An antibody Fv on a YlbF family regulator from Tepidibacter: notebook of heavy- and light-chain variants

The binder, an antibody Fv with a heavy and a light chain, covers a mostly helical surface of the target, a YlbF family regulator from Tepidibacter. The surface mixes exposed greasy side chains, several of them aromatic, with lysines and polar residues, and a short loop lies at one edge. Structures and outcomes alike were computed: each variant was judged from a predicted model of the complex, and nothing was measured.

Target sequence: MNNKTKELVEFICDTDEFMNLKNAKRNIDKNKNLKKQVDDFKKRQLKMQKSKLSKEQLNSEMMRLNNDFKALHEIPQVTEFFQSTKEFNNMMFNLFKEINILLDSKLNSKK
Starting heavy and light chains: VH: QVQLKESGPGLVAPSQSLSITCTVSGFLLPFYDVHWVRQPPGKGLEWLGVIDSDGNTQYNSALMSRLSINRDNSKSQVFLKLNSLQTDDTAIYYCARGNSDYMQQFAYWGQGTLVTVSA VL: DIQMTQSPASLSASVGETVTITCRASENVVNFLAWYQHKQGKSPQLLVYNARNLAEGVPSRFSGSGSGTQFSLKINSLQPEDFGSYYCQHIMDLPLTFGGGTKLEIK

Co-folded model of the target and the binder:
Amino acid sequence: MNNKTKELVEFICDTDEFMNLKNAKRNIDKNKNLKKQVDDFKKRQLKMQKSKLSKEQLNSEMMRLNNDFKALHEIPQVTEFFQSTKEFNNMMFNLFKEINILLDSKLNSKK
Amino acid sequence: QVQLKESGPGLVAPSQSLSITCTVSGFLLPFYDVHWVRQPPGKGLEWLGVIDSDGNTQYNSALMSRLSINRDNSKSQVFLKLNSLQTDDTAIYYCARGNSDYMQQFAYWGQGTLVTVSA
Amino acid sequence: DIQMTQSPASLSASVGETVTITCRASENVVNFLAWYQHKQGKSPQLLVYNARNLAEGVPSRFSGSGSGTQFSLKINSLQPEDFGSYYCQHIMDLPLTFGGGTKLEIK
């Protein structure tokens, strides 16, 4: 089990999608101010989803987050990071979908 | 708190166009897919279409010539437009969000808005 | 497009009984199937995703089973609040088609 899991992770790490994400993340992390802005934005998104906010507080936070996203997305390093994240997540989803298709084939095999 | 709310015209004449607005809260549109579903009276649920996190759309093939979905990310709104209305377009219309932008099961639904197409 | 055939179309049962609703897909959808409860005047509620996983807050008397093209939703020990309509939906590929529904009525 553990050796096969390590092999799968190594395969994922060798994909273009992972390498692109890693490079984009490194480019964000080189700039401490930019890293802080991106990290703070992500934390505020998560907090908004999990926190109980009044309707007024939620609307205000939604408006601030939308404005912050628009501004951040104009920064090329941030645009590439968000795009690379989407592409990697899509690759991972397709990988899990393929695993499920193969497992279903084995469960329905007459052998 | 994830919430969706539909707002529509209520009553619309045949041959006109239907416009419904889905206002979302608790999540940002560039990170999630939003789907539209309707239920005609006495009938089952019908999937209408989706606008994905990138703003790309796909529609139910039976309706695709009359249907469009758009959004305004800054207002947290998704718009459904259905042209050339017929009386059998009378239905409760829902918007829904999946559990994640890659998982399409609909964990969060709006309350629904009834649209009646009648002369 | 993948078509979903749901049966029965309607079902009468008493509180405390166990019922099973079935759903067939026209193509292999693996485990990419969801079940919803829909009560008149309310929004649909997700019960089961990926064929077997209960959604958050759903009572354990609900269970999903199946894979490939044949799926079931089982409701053990029916409660008064369980009466309403039930829909399956494949989530394999777009379009995400629904089954025709099952109306569960109190006997």

Numbering is sequential along each chain. In the starting model, the first heavy-chain loop (CDR-H1) lay over target Phe41, Gln45, Met62, Leu65 and Phe69, through heavy Leu28, Pro30 and Phe31. Heavy Asp54 in CDR-H2 paired with target Lys86, and heavy Tyr102 in CDR-H3 sat against target Asn89 and Phe93. The light chain lay along target Lys97, Asn100, Ile101 and Asp104. This design was the first current lead.

The first variant carried heavy Ser53Pro, in CDR-H2. Ser53 was a small polar residue that only grazed target Lys86. For the Ser53Pro variant, binding to the target probably deteriorated. The model gave no reliable placement, so Pro53 could not be assigned contacts. Proline's stiff backbone may have suited this loop poorly. The starting design remained the current lead.

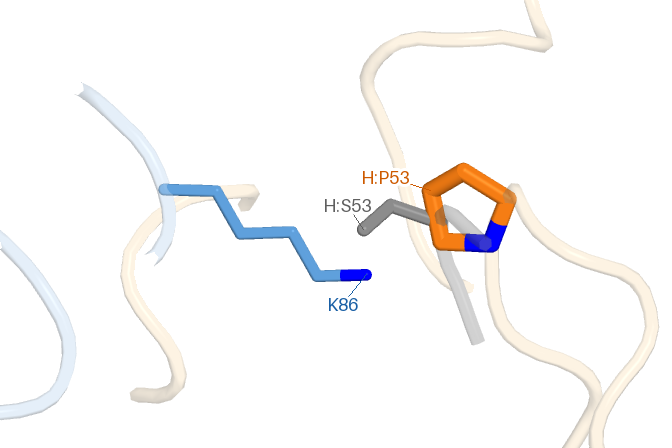
Close-up of heavy Ser53Pro near target Lys86, with the old side chain in gray, the new one in orange and the target residue in blue. In every panel, a dashed line is a polar contact in that particular model; the text counts only contacts that most of the models share.

The next variant combined heavy Pro30Leu with light Asn28Asp/Asp93Ser. In the current lead, heavy Pro30 in CDR-H1 rested on target Phe69, light Asn28 in CDR-L1 hydrogen-bonded to target Asp104, and light Asp93 in CDR-L3 formed a salt bridge with target Lys97. The entry for this trio listed its predicted effect on binding as unfavorable. The pose was too uncertain to show new contacts. On charge alone, Asp28 would face another acid at Asp104, and Ser93 could not keep the salt bridge, but the three mutations were not separated. None was kept.

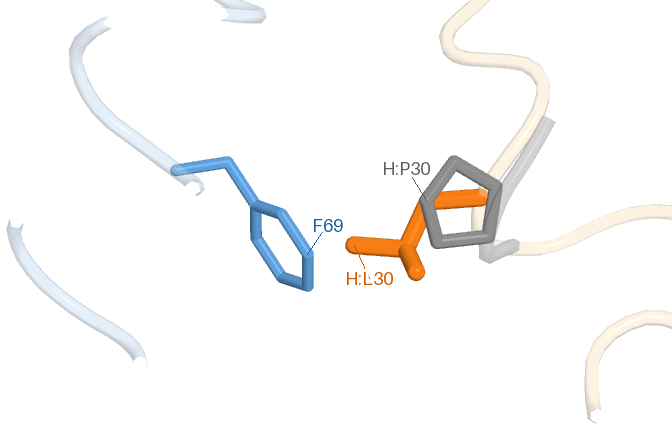
Close-up of heavy Pro30Leu near target Phe69, with the variant laid onto the earlier design's pose.

Heavy Gly26Arg came next, at the start of CDR-H1. Gly26 had no side chain to offer and made only slight contact with target Met48, Gln49, Leu58 and Met62. Engineered into the current lead, the mutation was predicted to tighten binding to the target. The Arg26 side chain hydrogen-bonded to the backbone of target Met48 and Ser51 and lay against Leu58. Two older contacts disappeared, heavy Gln1 with Gln49 and heavy Ser25 with Leu58. A long, polar side chain probably reached what glycine could not. Gly26Arg was carried forward in the new current lead.

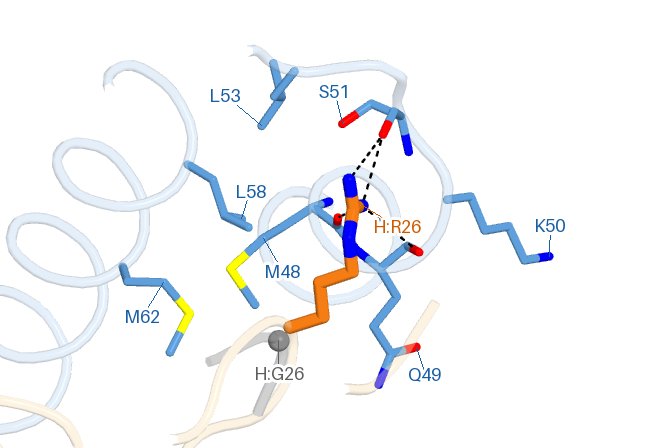
Close-up of heavy Gly26Arg near target Met48, Gln49, Lys50, Ser51, Leu53, Leu58 and Met62.

Heavy Tyr102Trp was then paired with light Phe32Leu. Tyr102, in CDR-H3, packed on target Asn89, Asn90 and Phe93; light Phe32, in CDR-L1, packed on target Lys97. For this variant, binding probably persisted about unchanged. Trp102 kept Asn89 and Phe93, and Leu32 still covered Lys97. Both replacements were hydrophobic enough to hold most of the old contacts, which may be why little moved. Neither was adopted.

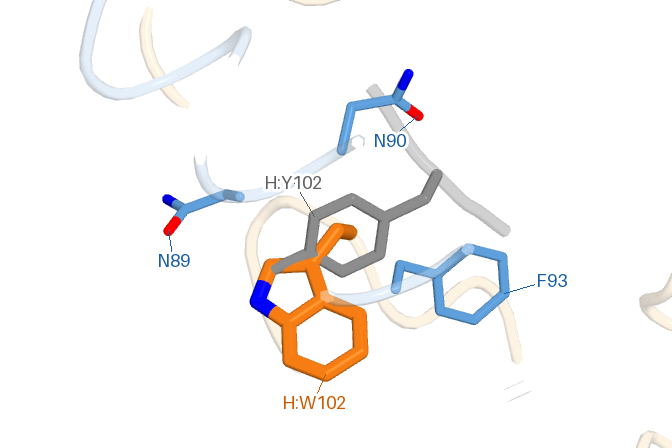
Close-up of heavy Tyr102Trp near target Asn89, Asn90 and Phe93.

Heavy Arg26Glu returned to the newly placed arginine, whose side chain was hydrogen-bonding to the backbone of target Met48 and Ser51 and packing on Leu58. The entry for Arg26Glu listed its effect on binding as strongly unfavorable, again by prediction. No dependable pose emerged, so the contacts of Glu26 remain unknown. The shorter side chain and the reversed charge both plausibly counted against it. Arg26 stayed in the current lead.

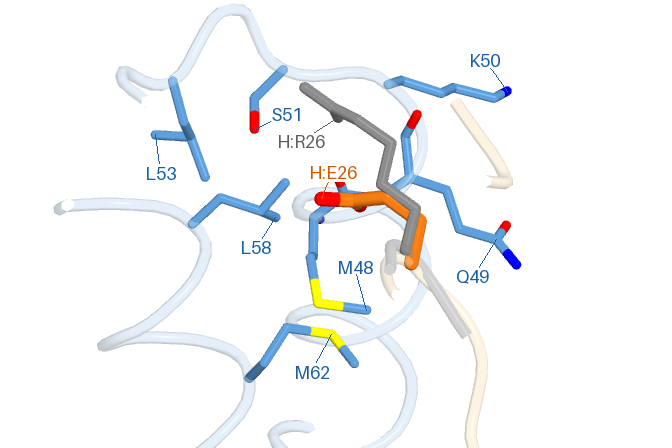
Close-up of heavy Arg26Glu near target Met48, Gln49, Lys50, Ser51, Leu53, Leu58 and Met62, with the variant laid onto the earlier design's pose.

Two CDR-H3 mutations followed together, heavy Met103Pro/Gln105Arg. Met103 merely skimmed target Phe93, and Gln105 had no lasting contact with the target. Engineered into the current lead, the pair was predicted to tighten binding by a large margin. Yet neither Pro103 nor Arg105 held a steady contact of its own. The gains lay nearby: heavy Tyr102 now packed on target Phe96 and Lys97, and heavy Arg26 on Met48. Heavy Ser53 lost its hydrogen bond to Lys86, light Val30 its packing on Asn100, and light Met92 its packing on Lys97. Proline may have reshaped the loop to the benefit of Tyr102, but the pair was never split. Both mutations entered the current lead.

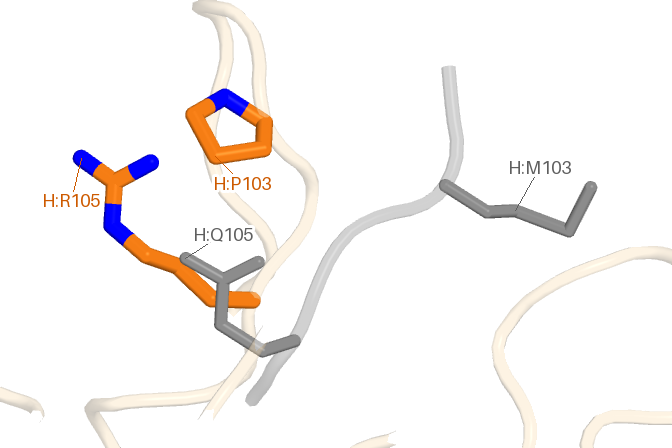
Close-up of heavy Met103Pro/Gln105Arg, with the old binder laid onto the new pose and no target residue close enough to be drawn.

Heavy Leu28Phe changed the middle of CDR-H1, where Leu28 packed on target Phe41, Gln45, Met62 and Leu65. For this variant, binding to the target probably deteriorated badly. Phe28 kept Phe41 and Leu65 but exchanged Gln45 and Met62 for Asn66 and Phe69. Around it, heavy Arg26 lost its contacts with Met48 while gaining a hydrogen bond to the backbone of Leu53, and the backbone hydrogen bond from heavy Pro30 to Lys86 was gone. The larger ring was probably too bulky for leucine's place. Leu28 was retained.

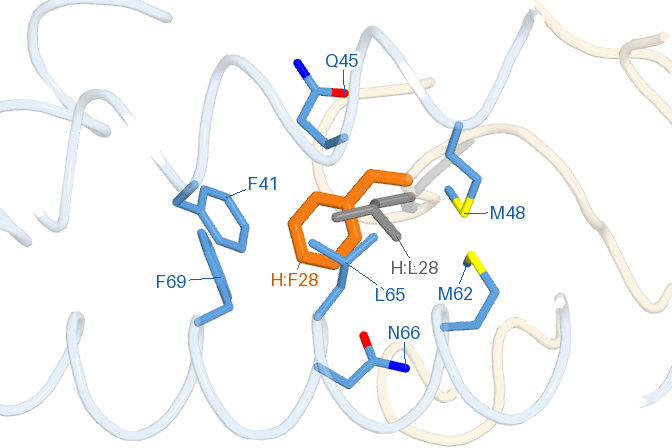
Close-up of heavy Leu28Phe near target Phe41, Gln45, Met48, Met62, Leu65, Asn66 and Phe69.

The following variant joined heavy Leu28Thr/Phe31Met with light Phe32His. Leu28 held the contacts just described, heavy Phe31 packed on target Phe41 and Phe69, and light Phe32 covered target Lys97, Asn100 and Ile101. The entry for this combination listed a strongly unfavorable predicted effect on binding. Its placement was unreliable, leaving no new contacts to read. All three mutations gave up hydrophobic bulk or aromatic character at a largely greasy interface, a likely but undivided cause. The current lead stood.

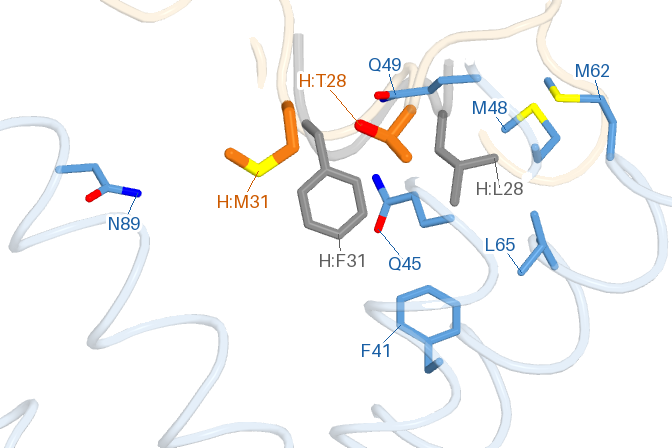
Close-up of heavy Leu28Thr/Phe31Met near target Phe41, Gln45, Met48, Gln49, Met62, Leu65 and Asn89, with the variant laid onto the earlier design's pose.

Heavy Tyr102Phe removed only a hydroxyl group from CDR-H3. Tyr102 was packing on target Phe93, Phe96, Lys97 and Asn100. Engineered into the current lead, the mutation was predicted to loosen binding to the target. Phe102 kept only Phe93. Heavy Asp101 picked up target Asn89 and heavy Phe31 picked up Phe82, while the backbone hydrogen bond from heavy Pro30 to Lys86 was lost. The missing polar group probably mattered beside Lys97 and Asn100. Tyr102 stayed.

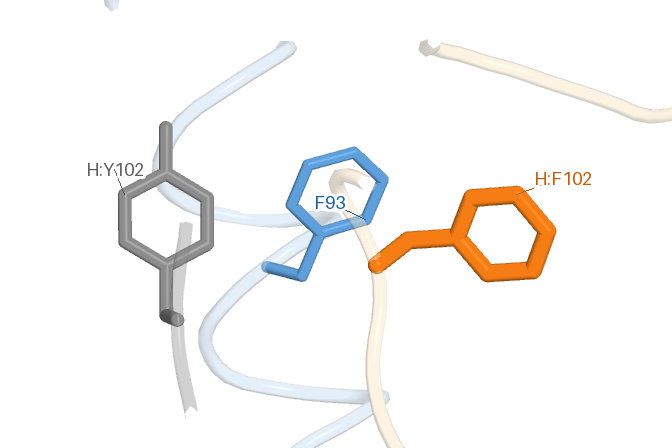
Close-up of heavy Tyr102Phe near target Phe93, with the old binder laid onto the new pose.

Heavy Phe27Ser fell beside Arg26 in CDR-H1. Phe27 made only passing contact with target Met48 and Met62. For the Phe27Ser variant, binding probably deteriorated severely. The model offered no trustworthy pose. Such light contacts do not explain so large a predicted loss; serine's small size may have left the loop itself less well supported. The mutation was dropped.

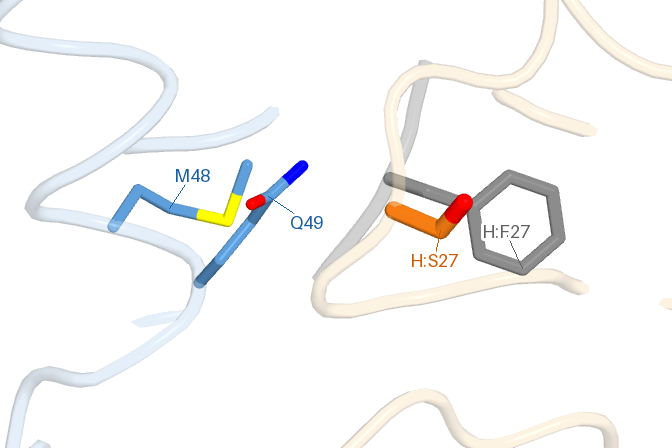
Close-up of heavy Phe27Ser near target Met48 and Gln49, with the variant laid onto the earlier design's pose.

Heavy Tyr32Glu/Asp54Asn was combined with light Phe32Met. Heavy Tyr32 was only lightly in touch with target Gln49, Asp54 held its salt bridge with target Lys86, and light Phe32 packed on target Lys97, Asn100 and Ile101. The entry for this trio listed its predicted effect on binding as unfavorable. Glu32 found no lasting partner, Asn54 hydrogen-bonded to Gln83 and Lys86, and light Met32 kept only Lys97. Heavy Tyr102 also lost Phe96, Lys97 and Asn100. Replacing light Phe32's aromatic ring may have contributed, but the mutations were not isolated. None was retained.

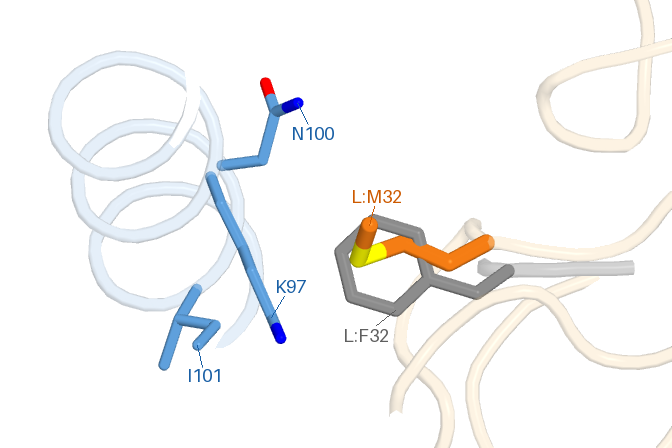
Close-up of light Phe32Met near target Lys97, Asn100 and Ile101.

Heavy Phe31Met/Ser53Met altered CDR-H1 and CDR-H2 together. Phe31 packed on target Phe41 and Phe69; Ser53 stayed at the margin of target Lys86. Engineered into the current lead, the pair was predicted to loosen binding. Met31 touched Gln45 and Phe69 but no longer Phe41, and Met53 found no stable contact. Heavy Tyr102 lost Phe96 and Lys97, though heavy Arg26 gained a hydrogen bond to Ser51. Methionine lacks the aromatic ring that suited Phe41, one possible reason. The current lead was unchanged.

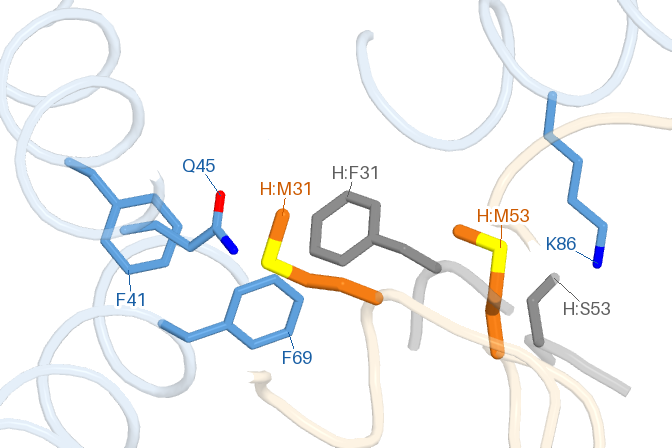
Close-up of heavy Phe31Met/Ser53Met near target Phe41, Gln45, Phe69 and Lys86.

Heavy Asp54Asn appeared again, now with Ser100Asn/Gln104Leu in CDR-H3. Asp54 formed the salt bridge with target Lys86, while Ser100 and Gln104 lightly brushed target Phe93. For this variant, binding to the target probably improved. Asn54 replaced the salt bridge with a hydrogen bond to Lys86, and Asn100 and Leu104 stayed at the fringe of Phe93. These small contact changes do not account for the gain, and no single mutation can be credited. All three were carried forward.

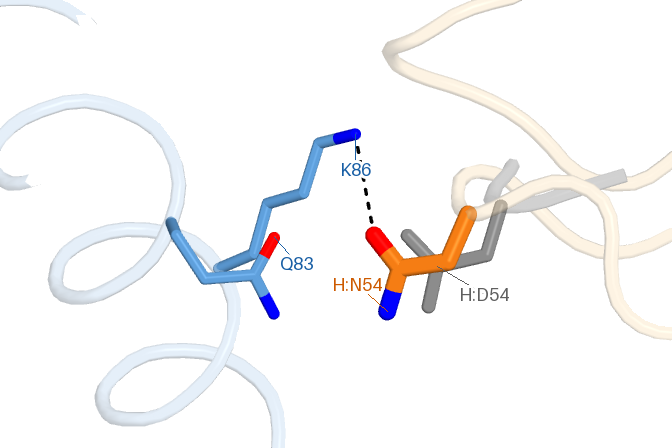
Close-up of heavy Asp54Asn near target Gln83 and Lys86.

Heavy Phe31Lys/Asn100Tyr was built on that new lead. Phe31 packed on target Phe41, Gln45 and Phe69, and Asn100 sat at the edge of Phe93. The entry for this pair listed a strongly unfavorable predicted effect on binding. No firm pose was obtained. A charged lysine is a poor match for Phe41 and Phe69, though Asn100Tyr may have shared in the loss. Both were discarded.

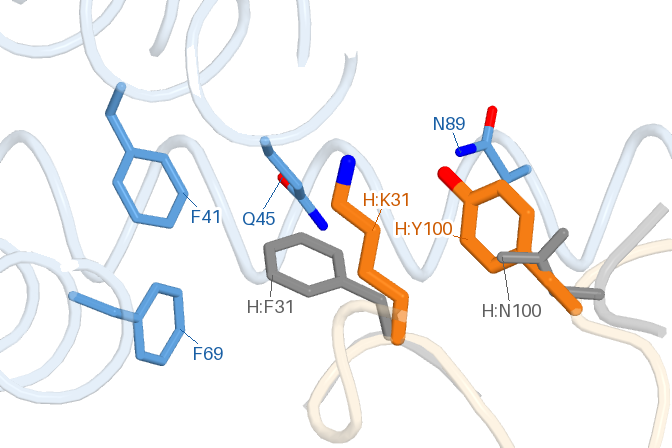
Close-up of heavy Phe31Lys/Asn100Tyr near target Phe41, Gln45, Phe69 and Asn89, with the variant laid onto the earlier design's pose.

Heavy Phe31Leu/Tyr102Phe again touched two aromatic positions. Phe31 had the same three partners, and Tyr102 packed on target Phe93, Phe96, Lys97 and Asn100 while hydrogen-bonding to Asn100. Engineered into the current lead, the pair was predicted to loosen binding greatly. Leu31 kept only Gln45; Phe102 kept Phe93 and Phe96. Light Val30 and Met92 gained packing on Asn100 and Lys97, evidently without compensating. Lost aromatic surface at 31 and the lost hydroxyl at 102 probably both hurt. The lead held.

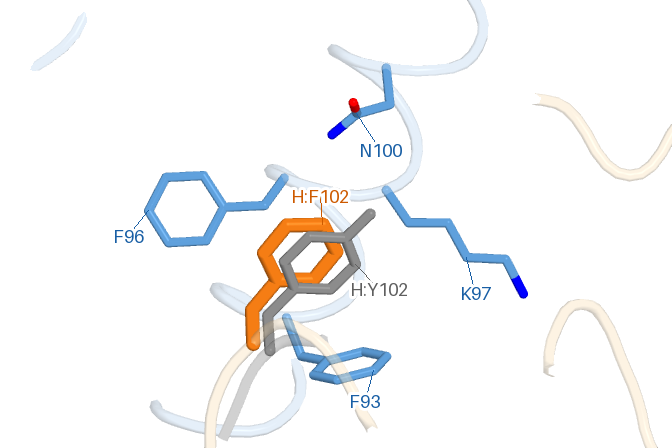
Close-up of heavy Tyr102Phe near target Phe93, Phe96, Lys97 and Asn100.

Heavy Tyr102Phe/Leu104Gly kept the focus on CDR-H3. Tyr102 had the contacts just given, and Leu104 lay loosely by target Phe93. For this variant, binding probably deteriorated sharply. Phe102 retained only Phe93, and Gly104 touched nothing steadily. Light Asn31 lost its hydrogen bond to Asn100, and light Phe32 its packing on Ile101. Losing the tyrosine hydroxyl is again a plausible cause, with glycine's missing side chain perhaps adding to it. Neither mutation was kept.

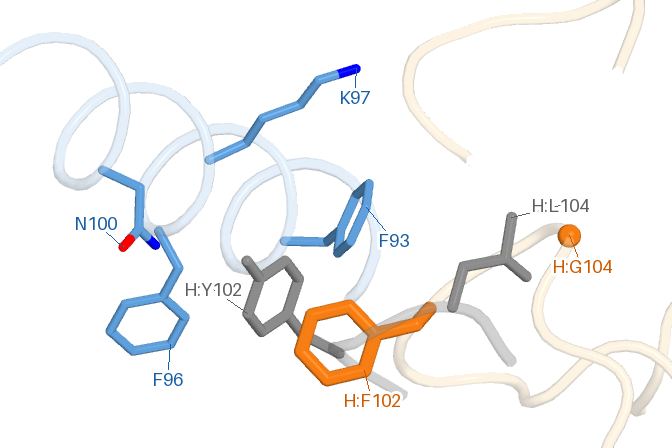
Close-up of heavy Tyr102Phe/Leu104Gly near target Phe93, Phe96, Lys97 and Asn100.

The overall best was therefore the lead formed by heavy Asp54Asn/Ser100Asn/Gln104Leu on top of Gly26Arg and Met103Pro/Gln105Arg. It was predicted to be far better than the starting design; whether it really binds is unknown.

Final heavy and light chains: VH: QVQLKESGPGLVAPSQSLSITCTVSRFLLPFYDVHWVRQPPGKGLEWLGVIDSNGNTQYNSALMSRLSINRDNSKSQVFLKLNSLQTDDTAIYYCARGNNDYPLRFAYWGQGTLVTVSA VL: DIQMTQSPASLSASVGETVTITCRASENVVNFLAWYQHKQGKSPQLLVYNARNLAEGVPSRFSGSGSGTQFSLKINSLQPEDFGSYYCQHIMDLPLTFGGGTKLEIK

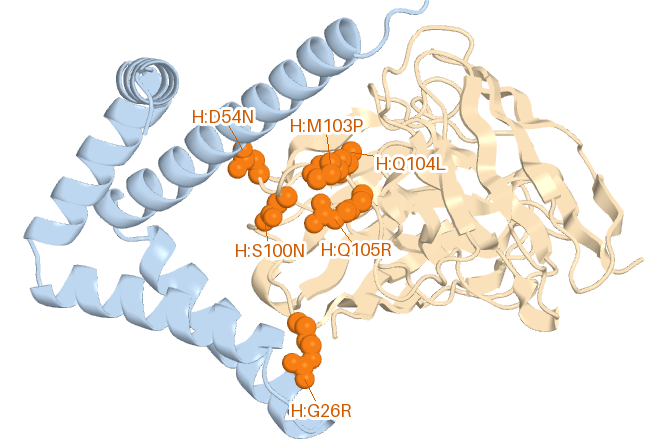
The whole final complex, with the target in pale blue, the binder in pale orange and the side chains that differ from the start as orange spheres.

Taken together, the predictions favor a binder that meets this target's greasy helices with well-sized hydrophobic side chains and its polar spots with hydrogen bonds. At heavy 26 they favor arginine, which reaches the backbone of target Met48 and Ser51; glycine did less and glutamate far worse. At heavy 28 they favor leucine over the larger phenylalanine; threonine failed only in company. Heavy 27 and 31 appear to want phenylalanine, although the replacements at 31 always came with other mutations. At heavy 102 an aromatic ring with a polar group is favored, to cover Phe93 and Phe96 and reach Lys97 and Asn100. Tyrosine served well, phenylalanine did not, and tryptophan looked tolerable in one paired variant.

Near target Lys86, a small polar residue at heavy 53 and asparagine at 54 both fit the best design, but proline at 53 is best avoided. The worth of Asn54 itself is unsettled, since it appeared in one worse and one better combination. The changes at heavy 100, 103, 104 and 105 helped only as groups and made little direct contact, so they are better kept together than explained singly. On the light chain, a hydrophobic residue at 32, preferably phenylalanine, is the cautious choice over target Lys97, Asn100 and Ile101, as no change there was examined alone.